The surface this binder covers, on a STAS domain-containing protein from Micromonosporaceae, consists of an exposed strand edge, the helix beside it and the chain's N-terminal loop. The binder, a 67-residue miniprotein, lays its third strand along that edge and brings its own helix up to the loop. All structures and outcomes here are computed, and none comes from an experiment.

Target sequence: MVPENSKCVVTIVARDDRTVWMRLLGALDIDADPVLAAAVTRLSELAPRAVVLDLAGVTFAGATLCHFLVRTRTTVPGASILIRNASPQVQFVMTATGIDGLVVDGVERLPRSAG

Starting binder: MRITYEIARNKKTGTIQIIIEVRFPSGMLIYHLHLFPGGTIRDARREARRLVRVYRRYYRRRRRRFQ

Co-folded model of the target and the binder:
Amino acid sequence: MVPENSKCVVTIVARDDRTVWMRLLGALDIDADPVLAAAVTRLSELAPRAVVLDLAGVTFAGATLCHFLVRTRTTVPGASILIRNASPQVQFVMTATGIDGLVVDGVERLPRSAG
Amino acid sequence: MRITYEIARNKKTGTIQIIIEVRFPSGMLIYHLHLFPGGTIRDARREARRLVRVYRRYYRRRRRRFQ
């Protein structure tokens, strides 16, 4: 659920100290950078062992996503970073920049029957 | 269930963010980080109060899942 007045929303769920589930919604352009920076700050405070990043709601990704992933890696260097529901556009960006091999520990594509 | 908000301005860009924290009795935490597209801190505060109402309704309808 995304309130209609927001162009980008980050949701962070911390049930315990080990795994943080995070969802990015909307367009990840330069305007999203401050919200993504705030998300990195929350990850630093939570200090998880794993970050599961759900990208199903991302409508556009570019350099800002890559910047966010690098910052996440440097901020929580011991944590696994696992991406779920990466669209073809998101996968293309990550492959073209090499980010999927350098800073991310796993990428899962959107399911075939995504409904 | 406790819902609070915080408003933060980025000093370099002037961008305002609304950070909603939802804390459940179980100890579970949920953050919703919203970009506020423009306006004053006063405008952002009004929007934050609206978002709290939206999230409160959302989580009340789903309290079985978030206890």

Substitutions always refer to the binder. Each mutant is made from the running best, initially the starting binder, and compared with it.

## Mutant 1

Is the binder worse than the running best after Ile30 to Leu, His32 to Arg and Leu35 to Arg? Yes, it is predicted to bind far worse.

All three sit on the third strand. Originally, Ile30 rests on target Val13, His32 hydrogen-bonds to target Thr11, and Leu35 pairs with target Cys8 while touching target Asp31 and Val35. The mutant has no reliable pose. Arginine may fit poorly here, but the substitutions cannot be judged separately.

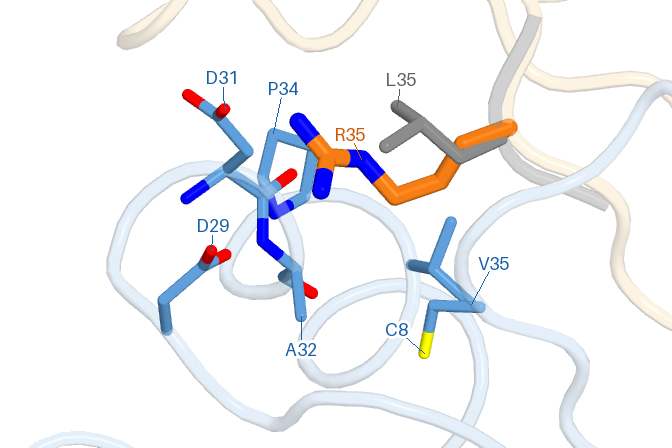
Leu35 to Arg, overlaid on the earlier pose near target Cys8, Asp31 and Val35, with the old side chain gray, the new one orange and target residues blue. These views use one predicted model apiece and draw its polar contacts as dashes; a bond that most other predictions lack is treated as absent in the text.

## Mutant 2

Does Gln17 to Met make a weaker binder? Yes, a weaker one is predicted.

On the second strand, Gln17 lies against target Pro34 and Val35. Methionine keeps both and reaches target Ala38, while binder Ile19 settles against target Arg42. The added packing does not pay, perhaps because this spot suits a polar amide.

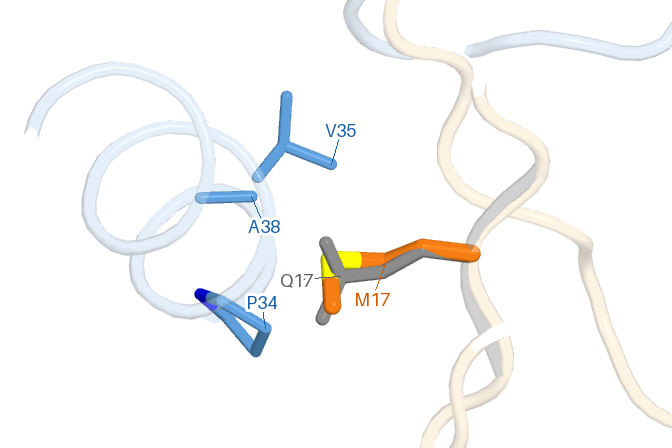
Gln17 to Met beside target Pro34, Val35 and Ala38.

## Mutant 3

Say we introduce Ile19 to Ala, Leu29 to Tyr and Tyr58 to Trp: gain, loss or no real change? A large predicted loss.

Position 19, on the second strand, only grazes target Arg42 either way. Tyr29 keeps the backbone bond to target Ala14 and adds packing on it and target Leu46. Trp58, in the helix, still touches target Met1. Binder Gln17 loses target Val35 and binder Tyr55 loses Met1, but these modest shifts hardly explain so large a drop.

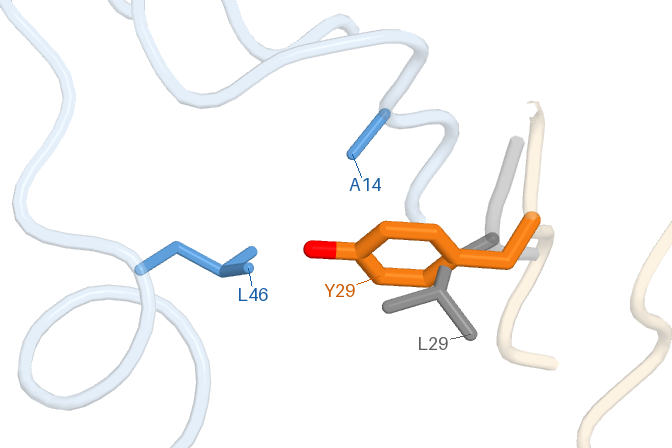
Leu29 to Tyr with target Ala14 and Leu46.

## Mutant 4

How does predicted affinity respond to Arg50 to Met? It holds about steady.

Arg50, in the helix, only brushes target Pro3 and Asn5, and methionine brushes just Pro3. The charge apparently contributes little at this fringe, and Arg50 stays.

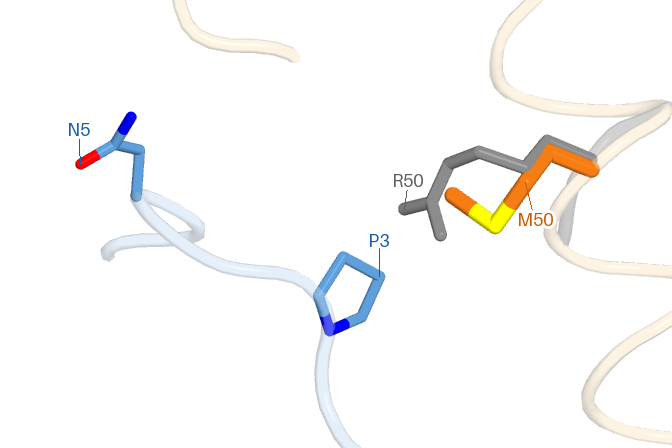
Arg50 to Met near target Pro3 and Asn5.

## Mutant 5

Do Gly27 to Tyr, Leu29 to Val and Glu47 to Phe leave the binder worse off? Yes, its modelled binding is much worse.

On the third strand, position 27 remains barely in reach of target Ala14, and Val29 retains the backbone bond to it. In the helix, Phe47 trades a hydrogen bond to target Asn5 for packing on Pro3 and Asn5. Binder Gln17, Leu33 and Val54 lose target Val35, Val10 and Met1, respectively. That suggests a general loosening, with no single cause isolated.

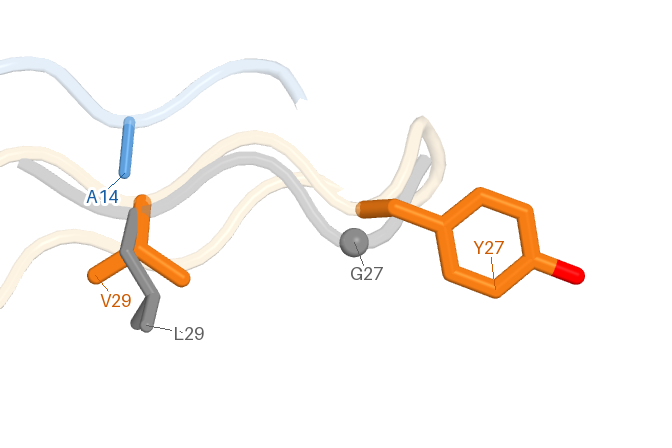
Leu29 to Val and Gly27 to Tyr beside target Ala14.

## Mutant 6

Would Leu51 to Pro weaken binding? No, the prediction is roughly equivalent.

Leu51 packs against target Pro3, whereas proline, usually awkward in a helix, makes no lasting target contact. Binder His34 loses target Pro3 and Ser6, and binder Gln17 loses target Pro34. Meanwhile, binder Leu33, Leu35 and Phe36 pick up target Ile12, Lys7 and Asn5, respectively. These changes may offset one another, and Leu51 is retained.

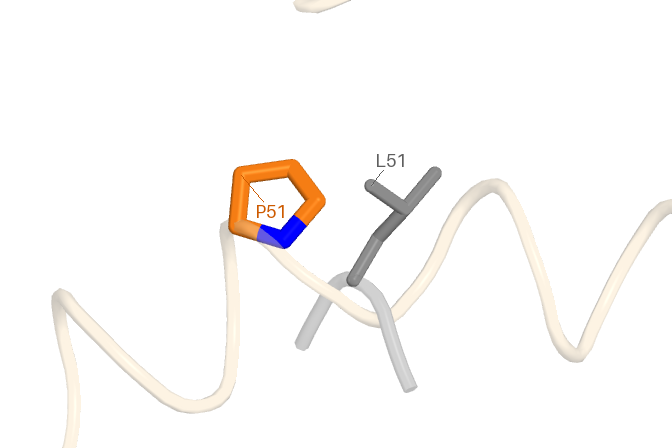
Leu51 to Pro, with the old binder overlaid on the new pose and no target residue near enough to draw.

## Mutant 7

Suppose we make Glu47 to Gln, Tyr55 to Ile and Tyr58 to Leu: does binding gain or lose? It is predicted to lose.

Glu47's hydrogen bond to target Asn5 disappears, as does the packing of both tyrosines and binder Val54 on target Met1. The helix seems to release the target's N-terminal loop, and new contacts from binder Gln17, Leu35 and Pro37 apparently do not compensate. Which substitution matters most is unresolved.

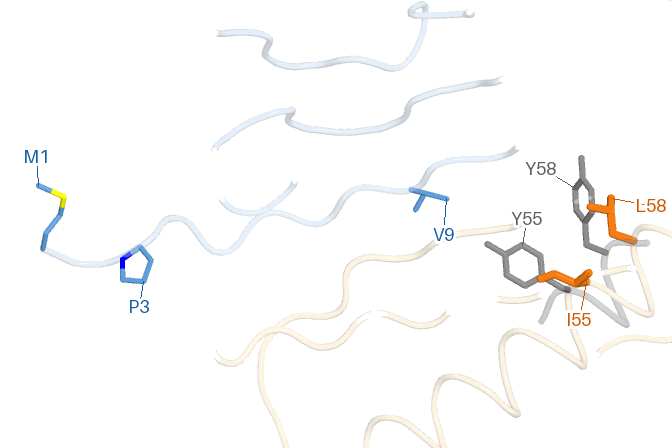
Tyr55 to Ile and Tyr58 to Leu with target Met1, Pro3 and Val9.

## Mutant 8

What does Leu29 to Glu do to predicted affinity? It falls.

The backbone bond to target Ala14 survives, while binder Met28 gains target Val13 and binder Val54 loses target Met1. The contacts offer no clear explanation, although glutamate's weaker preference for strands could contribute.

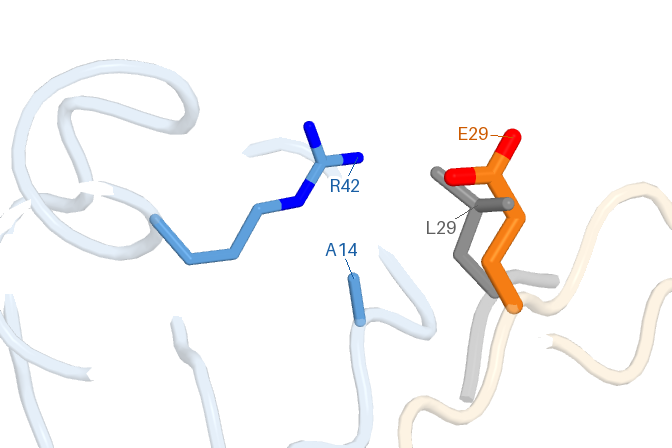
Leu29 to Glu near target Ala14 and Arg42.

## Mutant 9

Is the binder poorer after Leu33 to Glu? Yes, far poorer in the prediction.

Leu33, midway along the third strand, pairs with the backbone of target Val10 and packs among target Val10, Ala38 and Ala39. With glutamate, no dependable pose emerges. Burying a charge in this nonpolar groove between strand and helix is the likely cost.

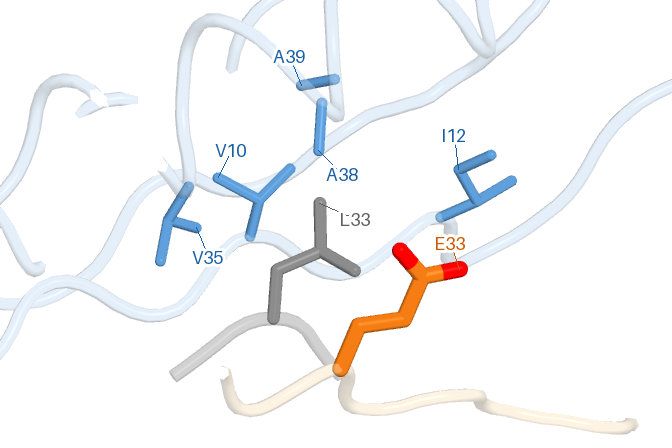
Leu33 to Glu among target Val10, Ile12, Val35, Ala38 and Ala39.

## Mutant 10

Might Ile30 to Lys, Leu33 to Ile and Leu35 to Met make a weaker binder? Yes, a much weaker one is expected.

The original side chains cover target Val13, the groove and target Val35, respectively, and the mutant's placement is uncertain. Lysine brings charge to a nonpolar contact, while isoleucine and methionine change shape. Any of them could be responsible.

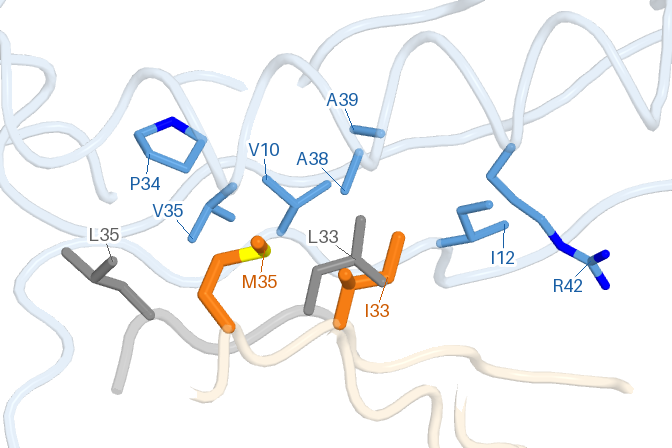
Leu33 to Ile and Leu35 to Met near target Val10, Val35, Ala38 and Ala39.

## Mutant 11

Say we build in Leu29 to Gly, Leu35 to Asp and Leu51 to Phe: gain, loss or neither? A large computed loss.

These leucines contact target Ala14, Cys8 and Pro3, respectively, but the mutant cannot be placed with confidence. Glycine and aspartate are poor strand formers, and aspartate would also put a like charge near target Asp31. These are plausible causes, though none is tested alone.

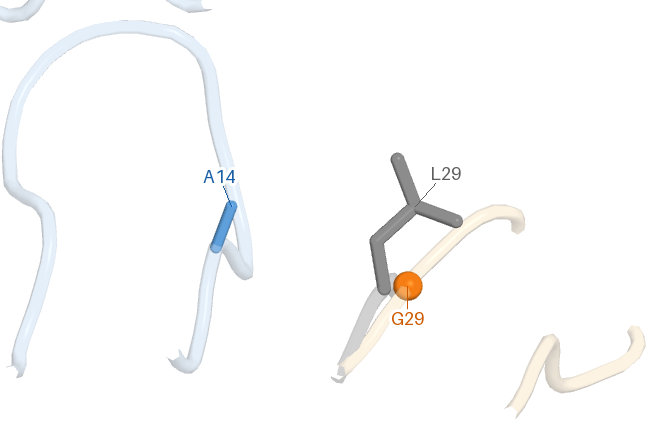
Leu29 to Gly, overlaid on the earlier pose beside target Ala14.

## Mutant 12

How does predicted affinity change with Leu29 to Ile, Leu33 to Lys and His34 to Asn? It falls sharply.

Beforehand, Leu29 pairs with target Ala14, Leu33 occupies the groove, and His34 hydrogen-bonds to target Ser6 and touches target Pro3 and Val9. Afterward, no convincing pose forms. A charge at position 33 is again suspect, though the other substitutions may contribute.

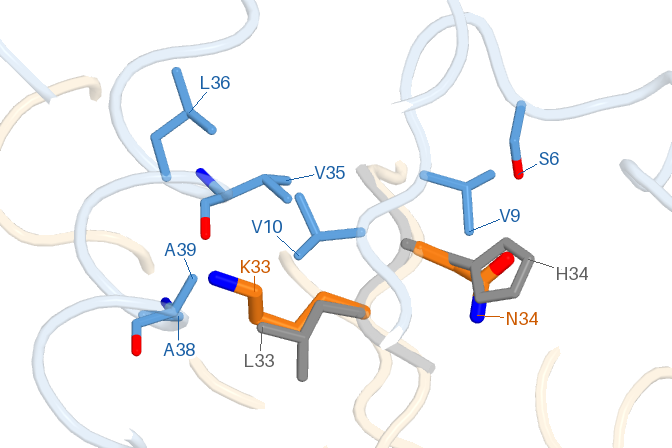
Leu33 to Lys and His34 to Asn, overlaid on the earlier pose near target Ser6, Val9, Val10, Ala38 and Ala39.

## Mutant 13

Is the binder worse after Met28 to Trp? No, it is predicted to bind better.

Near the start of the third strand, Met28 touches target Arg15. Tryptophan spans both Arg15 and Val13, and its broad ring probably covers this exposed patch more fully. The gain comes even though binder Val54 and Tyr55 leave target Met1. This mutant becomes the running best, carrying Trp28 forward.

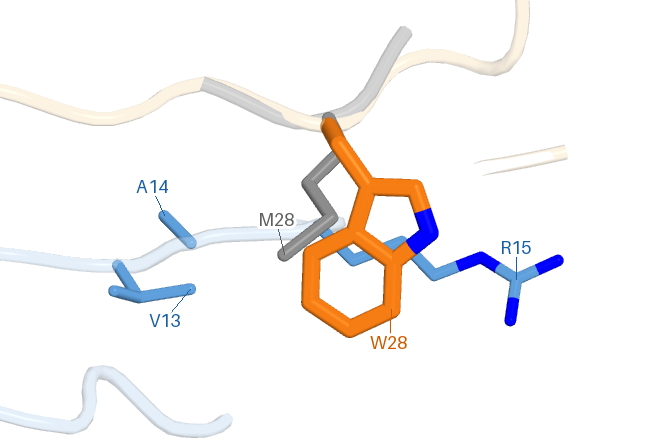
Met28 to Trp against target Val13, Ala14 and Arg15.

## Mutant 14

Does Gln17 to Phe weaken the binder? Yes, greatly, according to the prediction.

In the running best, Gln17 hydrogen-bonds to the backbone of target Pro34 and touches target Val35. Phenylalanine packs on both and on target Ala38, but cannot make that bond. As with methionine, extra nonpolar contact seems a poor exchange for the amide.

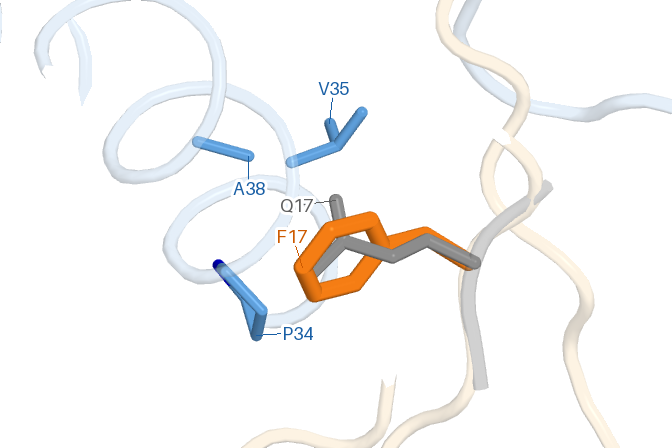
Gln17 to Phe beside target Pro34, Val35 and Ala38.

## Mutant 15

Suppose we make Tyr31 to Asp: gain, loss or no real change? A predicted loss.

On the third strand, Tyr31 pairs with the backbone of target Ile12 and packs on Ile12 and target Arg42. Aspartate keeps the pairing and forms a salt bridge to Arg42, whose other partner switches from binder Glu6 to Glu21. Binder Gln17 also loses its hydrogen bond. The new charge pairing probably fails to repay the ring's lost packing.

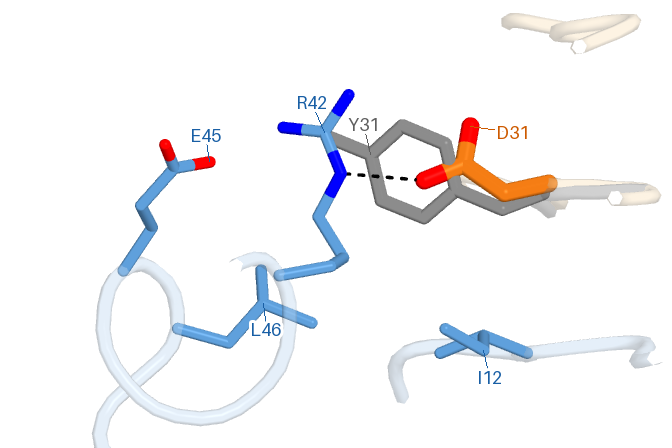
Tyr31 to Asp with target Ile12, Arg42, Glu45 and Leu46.

## Mutant 16

What happens to predicted affinity with Asn10 to Asp, Tyr31 to Asp and Leu33 to Phe? It rises.

Position 10, on the first strand, touches target Pro34 before and after. Binder Asp31 and Glu21 again form salt bridges with target Arg42, replacing that of binder Glu6. Phe33 keeps leucine's contacts and extends to target Ile12 and Arg42, the residues the tyrosine covered. Since Tyr31 to Asp loses on its own, Phe33 may be restoring the missing packing, but its effect is not separated from that of Asp10. All three substitutions are kept.

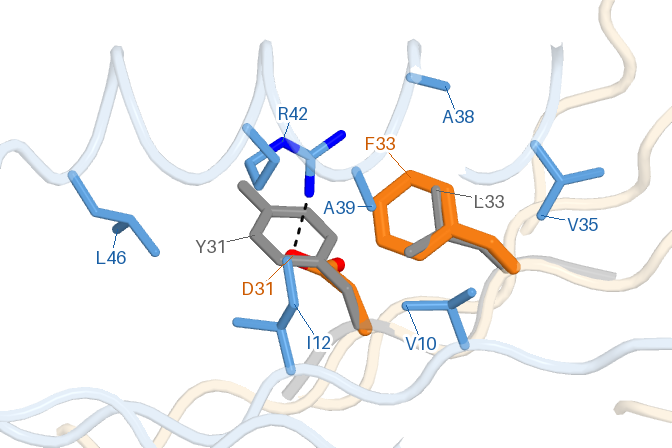
Leu33 to Phe and Tyr31 to Asp near target Val10, Ile12, Ala38, Ala39 and Arg42.

## What the target wants

The best design overall is mutant 16, which combines Asp10, Trp28, Asp31 and Phe33. It is predicted to bind far better than the starting binder, with a confidently modelled interface.

Final binder: MRITYEIARDKKTGTIQIIIEVRFPSGWLIDHFHLFPGGTIRDARREARRLVRVYRRYYRRRRRRFQ

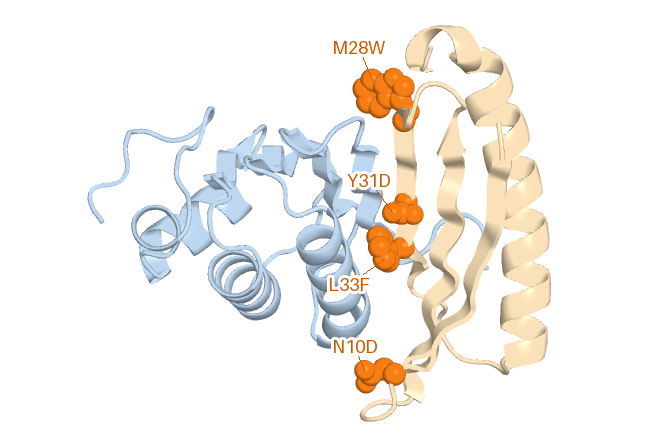
The whole final complex, with the target pale blue, the binder pale orange and side chains that differ from the start as orange spheres.

The predictions favor an intact third strand, with binder positions 29, 31, 33 and 35 pairing with the backbones of target Ala14, Ile12, Val10 and Cys8. They favor tryptophan at 28, over target Val13 and Arg15, and a large nonpolar side chain at 33, in the groove by target Ala38 and Ala39. Glutamine at 17 is preferred for target Pro34 and Val35. Aspartate at 31, facing target Arg42, is favored only in the company of Phe33 and Asp10.

Leu29, Ile30, His32, His34 and Leu35 are best left in place, although most were changed only in combinations. Helix positions 50 and 51 appear more tolerant. The predictions argue against charge at 33, glutamate at 29, methionine or phenylalanine at 17, and removing the ring at 31 without other packing to replace it.